# Recognition of PilT by a two-helix minibinder

The starting design was a 67-residue minibinder that laid two helices against the twitching motility protein PilT from Cyanophyceae.

Target sequence: MYILNTDILLDVLKGNKQAIAWFSTLTEVPMITYTVFQELMEIVRNQEQVHQMFQFIAPLPIIWPTREESAKASAYYPQCLSYGLGSIDAEIAVCAIERSATLCTLNVKKYQVIPNLKVIKPYGRSVKEKTA

Starting binder: QSSSSSSSDDDDDKEKSRAKLLEIMEEIVTRNVERAISSGASFDDFIYMAENFAEIFAKAFEIVDNQ

Predicted structure:
């Protein structure tokens, strides 16, 4: 089970060939958080981008963090700061850990310091594809 | 787009753009409501979801209407 970060979604929407190829290999539909959906709305600039983004998001399950998950993220945030991570990073991490999901991002090093979080860089990897 | 005029031709394009966006928004809402029902969501969960969708969709309409 995959959770996509904003950077992956932007690459797909912009037509990045590696992102699209990777997305096309998925046998299960990946998830996003509603905060990622909100971030995408702050980035789109015109009606064509809005239509493309909404068409892409429509089949994706949206995670609505529970009050418990939000509380855990708030409690975890001071430790995230010691790693140089923000509050949104703490929330995405808690959502992924609580669901035993793998976070997909181009910035794996940012998240590797978080214990128990599975993170992959889904394209541009030079080594191997262990995640499934 | 600098070439977009505020004339009657633009009004027709905006109308089509809004209608298409509404169809996609309806699909997004329907899928999320169905998942929430299947997972046993409370009335408060549906209200929370509705409020957040309304905020997101309002921003989308502002972009489409005003570019």
């Amino acid at each position: 089970m995959y959770i996509l970060n904003t950077d992956i979604l932007l690459d797909v929407l912009k037509g990045n060939k590696q992102a699209i190829a990777w997305f096309s290999t998925l046998t299960e539909v990946p998830m996003i958080t509603y905060t990622v959906f909100q971030e995408l709305m702050e980035i789109v600039r015109n009606q064509e981008q809005v239509h493309q983004m909404f068409q892409f998001i429509a089949p994706l399950p949206i995670i609505w963090p529970t009050r418990e998950e939000s509380a855990k993220a708030s409690a975890y945030y001071p430790q995230c700061l010691s790693y140089g991570l923000g509050s949104i990073d703490a929330e995405i991490a808690v959502c992924a850990i609580e669901r035993s999901a793998t976070l997909c991002t181009l910035n794996v090093k940012k998240y590797q310091v978080i214990p128990n979080l599975k993170v992959i860089k889904p394209y541009g990897r030079s080594v191997k594809e262990k995640t499934a | 787009q600098s070439s977009s005029s505020s004339s009657s031709d633009d009004d027709d394009d905006k109308e089509k753009s809004r209608a298409k966006l509404l169809e996609i928004m309806e699909e997004i809402v329907t899928r999320n409501v169905e998942r929430a029902i299947s997972s046993g969501a409370s009335f408060d969960d549906f209200i929370y979801m509705a409020e957040n969708f309304a905020e997101i969709f309002a921003k989308a309409f502002e972009i489409v209407d005003n570019q």

All structures and binding outcomes here were computed, not measured.

Binder residues Leu21, Ile24, Met25, Ile28, Phe57 and Ala60 surrounded target Phe54, while binder Met49, Asn52 and Phe53 rested on target Trp64. Each mutant was made from the baseline, the best design so far. Below, residues belong to the binder unless assigned to the target.

## Asn32Gln/Ile56Tyr

Asn32, on the first helix, touched target Ile62 and hydrogen-bonded to target Trp64. Ile56, on the second, lay against target Phe37, Gln38 and Met41. Predicted engagement fell sharply. No reliable pose emerged, possibly because the larger side chains crowded the interface.

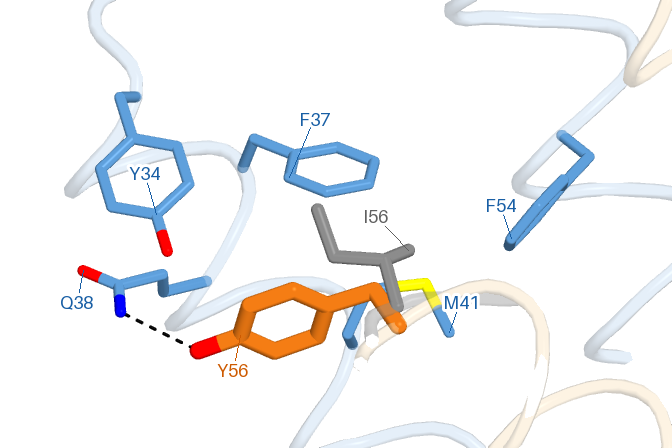
Ile56Tyr (old side chain gray, new orange) near target Phe37, Gln38 and Met41 (blue). The close-ups each come from a single predicted structure, whose polar contacts are dashed; the description keeps to bonds found in a majority of the models.

## Arg31Val/Asn32Gln/Ile56Tyr

This mutant repeated that pair and also replaced Arg31, which hydrogen-bonded to the backbone of target Ala58. It showed reduced predicted binding. The smaller loss hinted that valine helped, although the pose remained uncertain.

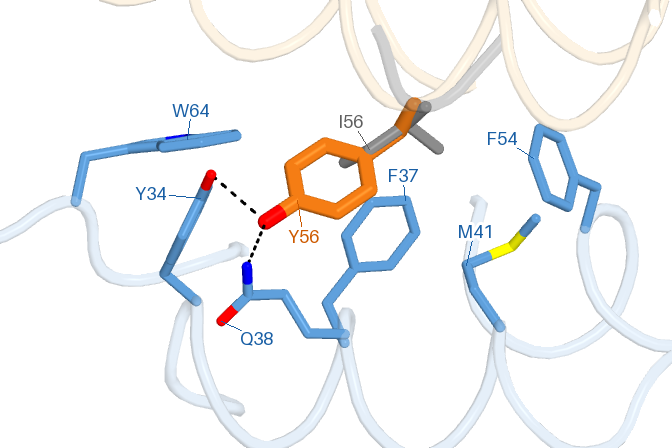
Ile56Tyr with target Tyr34, Phe37, Met41 and Trp64.

## Ile24Phe/Ile56Val/Ile63Lys

Ile24 touched target Phe54, Ile56 the patch around target Phe37, and Ile63 target Val44, Asn46 and Val50. The consequence was weakened predicted binding, without a dependable pose. A charge beside two target valines may have been unfavorable.

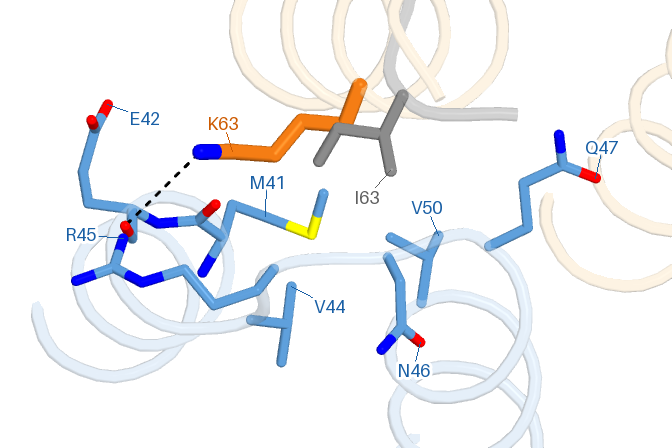
Ile63Lys near target Val44, Asn46 and Val50.

## Arg35Leu/Met49Val/Phe53Trp

Arg35 rested on target Pro61, Met49 on target Trp64, and Phe53 on target Ile62 and Trp64. Computed binding strength seemed lower than the baseline's. The binder could not be placed reliably, leaving the cause open.

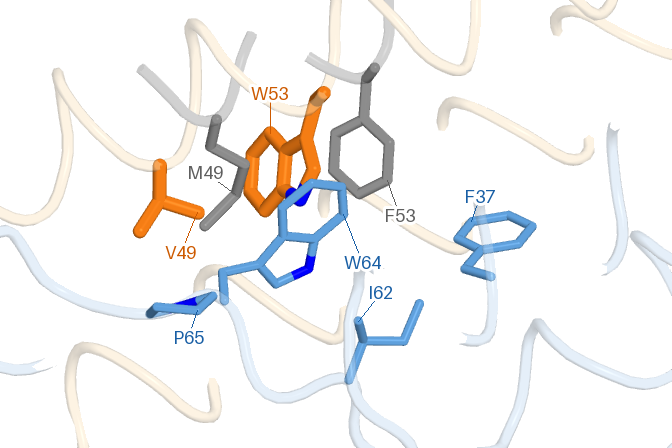
Phe53Trp and Met49Val near target Ile62 and Trp64.

## Met25Ala/Ile28Val/Ile63Glu

Met25 and Ile28 covered target Phe54, while Ile63 met target Val44 and Val50. With these substitutions, modelled binding got worse. The pose was unresolved, but less nonpolar cover and a carboxylate in greasy surroundings were plausible costs.

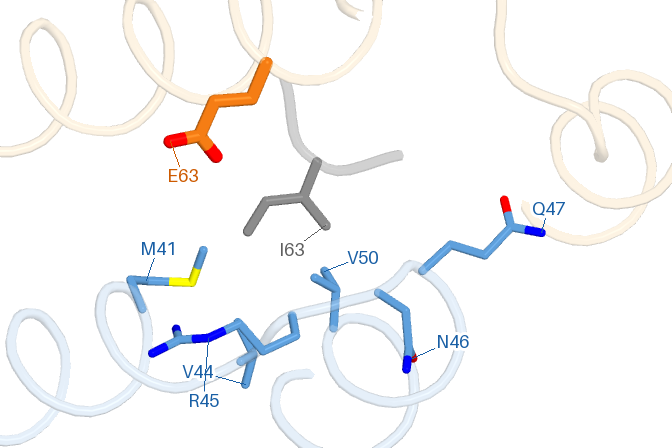
Ile63Glu, laid onto the baseline's pose, near target Val44, Asn46 and Val50.

## Asn32Gln/Ala60Gly

Asn32 hydrogen-bonded to target Trp64, and Ala60 touched target Phe54. Predicted engagement was reduced, and no convincing pose was found. Glycine removed a methyl group and may have loosened the second helix.

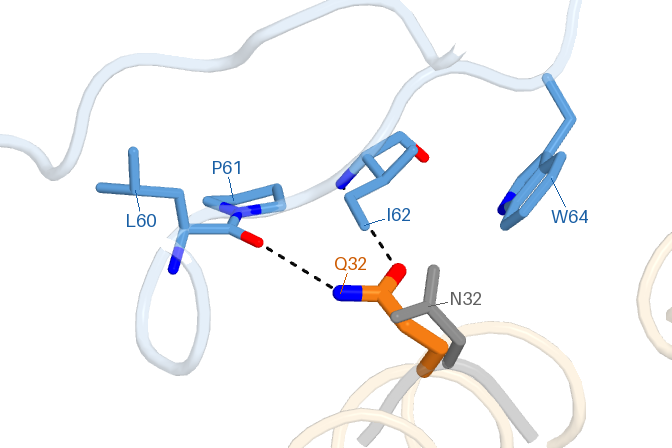
Asn32Gln near target Pro61, Ile62 and Trp64.

## Ile28Leu/Arg35His/Ala60Gly

Ile28 and Ala60 contacted target Phe54, and Arg35 target Pro61. The mutant showed greatly reduced predicted binding. Without a trustworthy pose, contacts could not explain the loss.

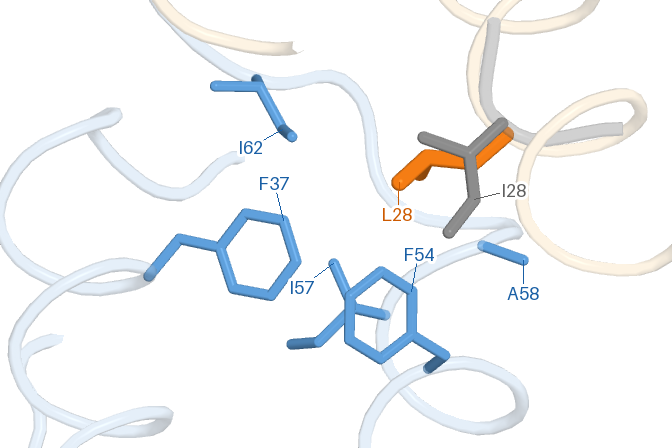
Ile28Leu near target Phe37, Phe54 and Ala58.

## Arg31Val/Asn52Lys/Val64Ile

Arg31 bonded to the backbone of target Ala58, Asn52 touched target Trp64, and Val64 touched target Gln47. The result was much stronger predicted binding, and this mutant became the baseline.

Lys52 now lay against both target Tyr34 and Trp64, its long hydrocarbon stem probably suiting their aromatic rings. Ile64 retained target Gln47, while Val31 made no lasting contact, suggesting that the arginine's hydrogen bond was dispensable. The gain could not be assigned to one substitution.

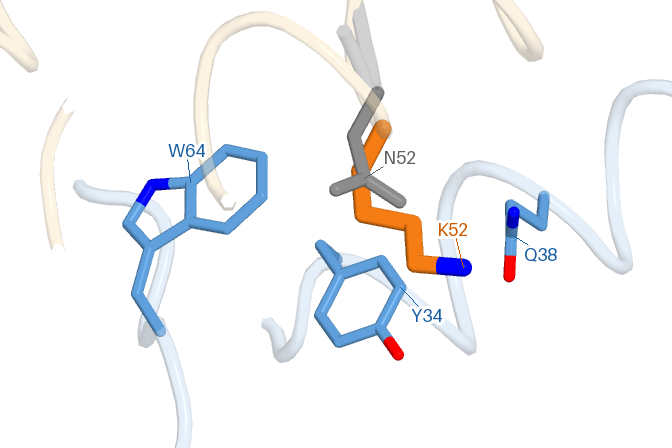
Asn52Lys near target Tyr34, Gln38 and Trp64.

## Phe53Asn/Ala60Val/Ile63Phe

Along the second helix, Phe53 met target Ile62 and Trp64, Ala60 target Phe54, and Ile63 target Val50. Computed binding appeared far weaker than the new baseline's, with no credible pose. Losing one aromatic contact while crowding two other sites may have spoiled the fit.

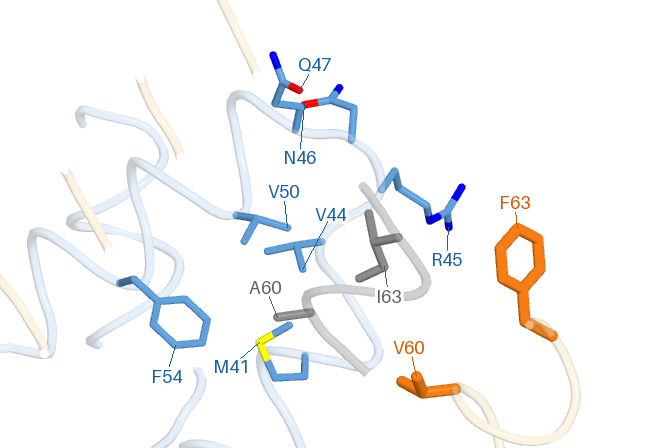
Ile63Phe and Ala60Val, laid onto the baseline's pose, near target Val44, Val50 and Phe54.

## Glu27Lys/Phe57His

Glu27 only grazed target Ala58, whereas Phe57 sat against target Phe54. Here, modelled binding got much worse. Neither new residue held a steady target contact. The smaller, more polar histidine was probably a poor replacement in the hydrophobic cluster.

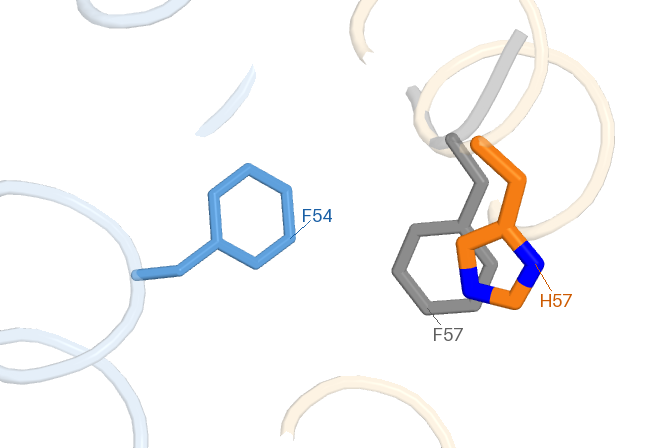
Phe57His with target Phe54.

## Lys14Ile/Met49Val/Lys59Ala

Lys14 brushed target Gln47, Met49 met target Trp64, and Lys59 lay on target Met41. Predicted engagement dropped steeply. Ile14 had no steady partner, Val49 kept target Trp64, and Ala59 scarcely reached target Met41. Tyr48 also lost target Tyr34, suggesting that shorter side chains changed how the second helix sat.

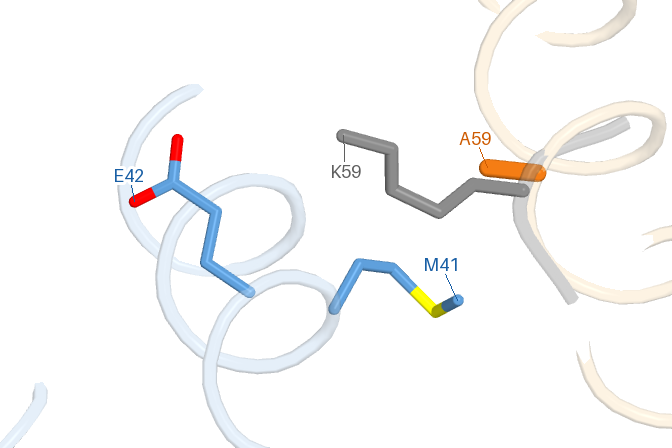
Lys59Ala with target Met41 and Glu42.

## Phe46Met/Lys52Leu/Ile56Met

Phe46 had no stable target contact, Lys52 touched target Tyr34 and Trp64, and Ile56 touched target Phe37, Gln38 and Met41. The mutant showed reduced predicted binding. Met46 stayed unengaged, and Leu52 kept both rings and added target Pro65. Met56, however, exchanged target Gln38 and Met41 for target Phe54, which Ile28 lost. This rearrangement may have outweighed the gains.

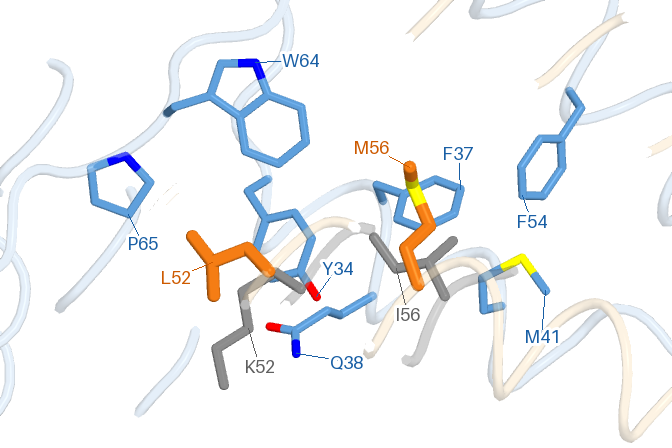
Ile56Met and Lys52Leu near target Tyr34, Phe37, Phe54 and Trp64.

## Ile28Met/Arg35His

On the first helix, Ile28 contacted target Phe37, Phe54 and Ala58, and Arg35 target Pro61. The consequence was strengthened predicted binding, and both substitutions joined the baseline.

Met28 additionally reached target Ile57, and His35 touched target Met31 as well as Pro61. Val31 gained target Pro59. Target Tyr34 lost binder Tyr48 but gained a backbone hydrogen bond with binder Lys52. Flexible methionine plausibly filled the nonpolar surface more completely. Since His35 had also appeared in a much poorer mutant, any benefit from it probably depended on context.

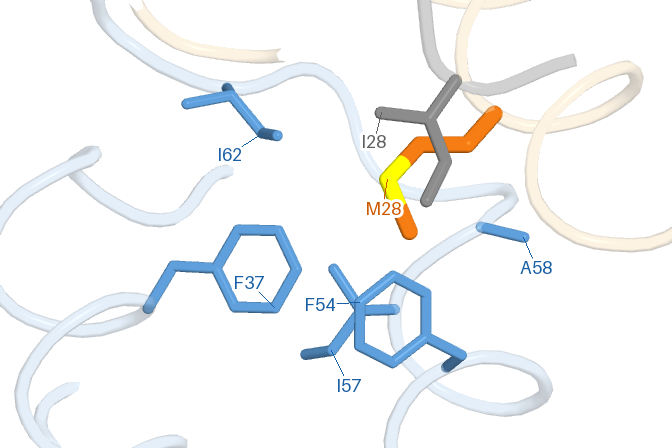
Ile28Met near target Phe37, Phe54, Ile57 and Ala58.

## Lys20His/Ala60Ser

Lys20 rested on target His51, and Ala60 on target Phe54. Computed binding strength seemed far below the baseline's. His20 added a hydrogen bond to target His51 and Ser60 kept its partner, but Phe53 lost target Ile62 and Lys59 lost its salt bridge to target Glu42. A hydroxyl in the hydrophobic cluster may have disturbed the helix's seating.

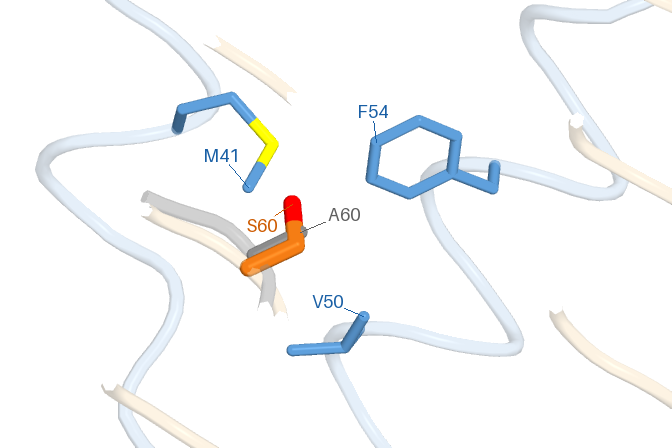
Ala60Ser near target Met41, Val50 and Phe54.

## Lys59Gln/Ile64Leu

Lys59 touched target Met41 and paired with target Glu42, while Ile64 met target Gln47. Modelled binding stayed about where it was, and the baseline was kept. Gln59 lost the salt bridge and most of its packing, while Leu64 added target Val50. Either these changes offset each other or both mattered little.

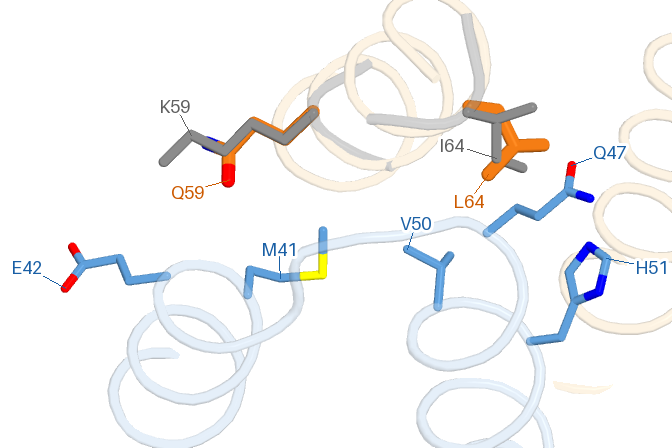
Ile64Leu and Lys59Gln near target Met41, Glu42, Gln47 and Val50.

## Lys52Phe/Ile64Val

Lys52 contacted target Tyr34 and Trp64, and Ile64 target Gln47. Predicted engagement declined. Phe52 added target Phe37 and Gln38, and Val64 added target Val50, but the backbone hydrogen bond to target Tyr34 vanished and Met28 lost target Ile57. The rigid ring may have gained contacts at its neighbors' expense.

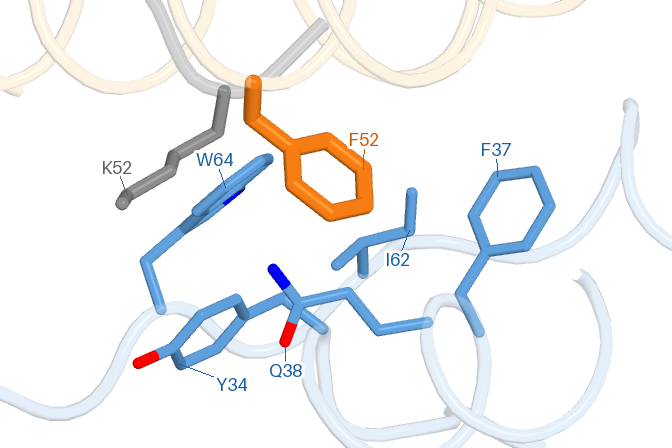
Lys52Phe near target Tyr34, Phe37, Gln38 and Trp64.

## Ser7Gly/Ile56Tyr/Ala60Gly

Ser7 lay in a loop without a steady partner, Ile56 touched target Tyr34, Phe37, Gln38 and Met41, and Ala60 touched target Phe54. The mutant showed reduced predicted binding. Gly7 remained free and Tyr56 hydrogen-bonded to target Gln38, but Gly60 merely skimmed the surface. Lys52, Lys59 and Ile64 each lost an interaction, suggesting a poorer fit along the helix.

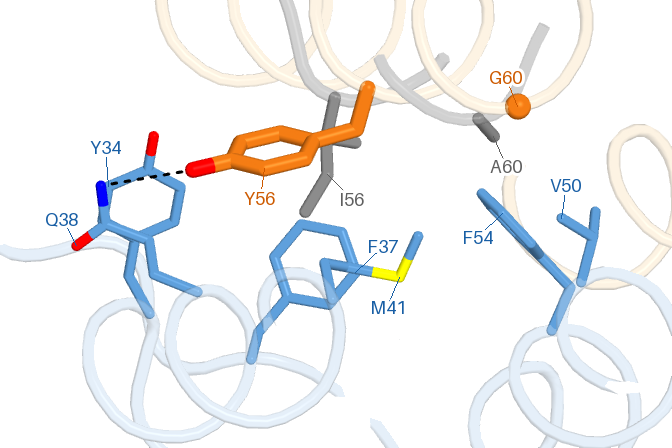
Ile56Tyr and Ala60Gly near target Phe37, Gln38, Met41 and Phe54.

## Asn32Ser/Tyr48Arg/Phe53Trp

Asn32 now hydrogen-bonded to the backbone of target Ile62, while Tyr48 and Phe53 touched target Trp64. The result was much weaker predicted binding. Ser32 bonded to target Trp64 instead, and Trp53 added target Phe37. Arg48 left target Trp64 and hydrogen-bonded to target Pro65 and Ser70, but lay close to target Arg67. Charge repulsion and the lost bond to target Ile62 were possible costs.

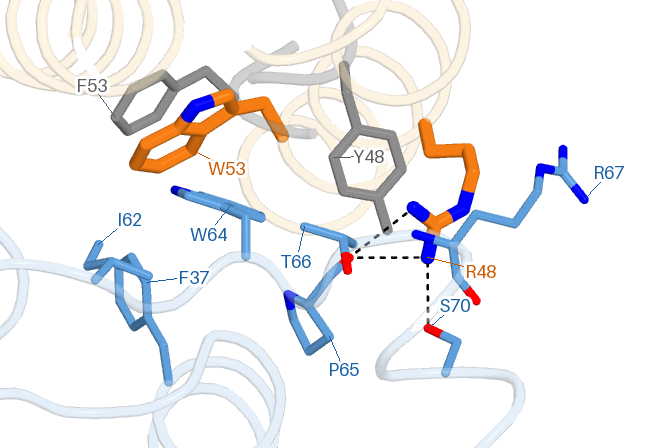
Tyr48Arg and Phe53Trp near target Trp64, Pro65, Arg67 and Ser70.

## Ile28Met/Arg31Val/Arg35His/Asn52Lys/Val64Ile

The best design carried these five substitutions. It had a confidently modelled interface and far better predicted binding than the start.

Final binder: QSSSSSSSDDDDDKEKSRAKLLEIMEEMVTVNVEHAISSGASFDDFIYMAEKFAEIFAKAFEIIDNQ

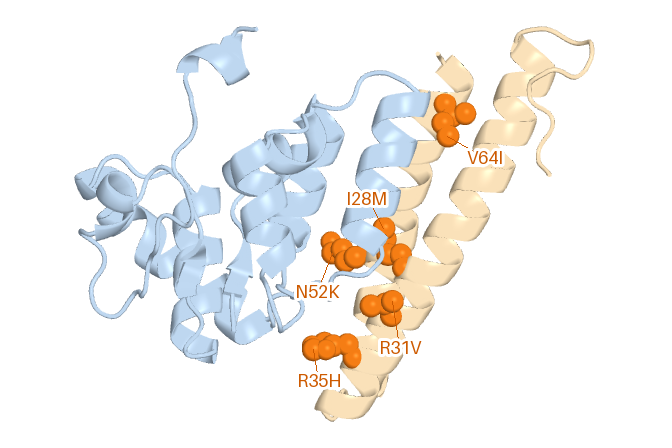
The final complex, with the target pale blue, the binder pale orange and the substituted side chains as orange spheres.

## What PilT wants from a binder

The predictions favored close nonpolar cover of target Phe54, supplied by binder Leu21, Ile24, Met25, a flexible Met28, an aromatic Phe57 and a small Ala60. Isoleucine at position 56 suited the patch around target Phe37, where every mutant carrying tyrosine, valine or methionine fared worse.

Around target Trp64, they favored binder Tyr48, Met49 and Phe53, with the long Lys52 also reaching target Tyr34 and Asn32 bonding to the backbone of target Ile62. The edges accommodated Val31, His35 and an aliphatic residue at position 64.

They disfavored polar replacements at binder positions 53, 57 and 60, glycine or valine at 60, charge or extra bulk at 63, and a positive residue beside target Arg67. Because the substitutions came in groups, these preferences remained inferences, but new contacts often failed to improve predicted binding when established ones were lost.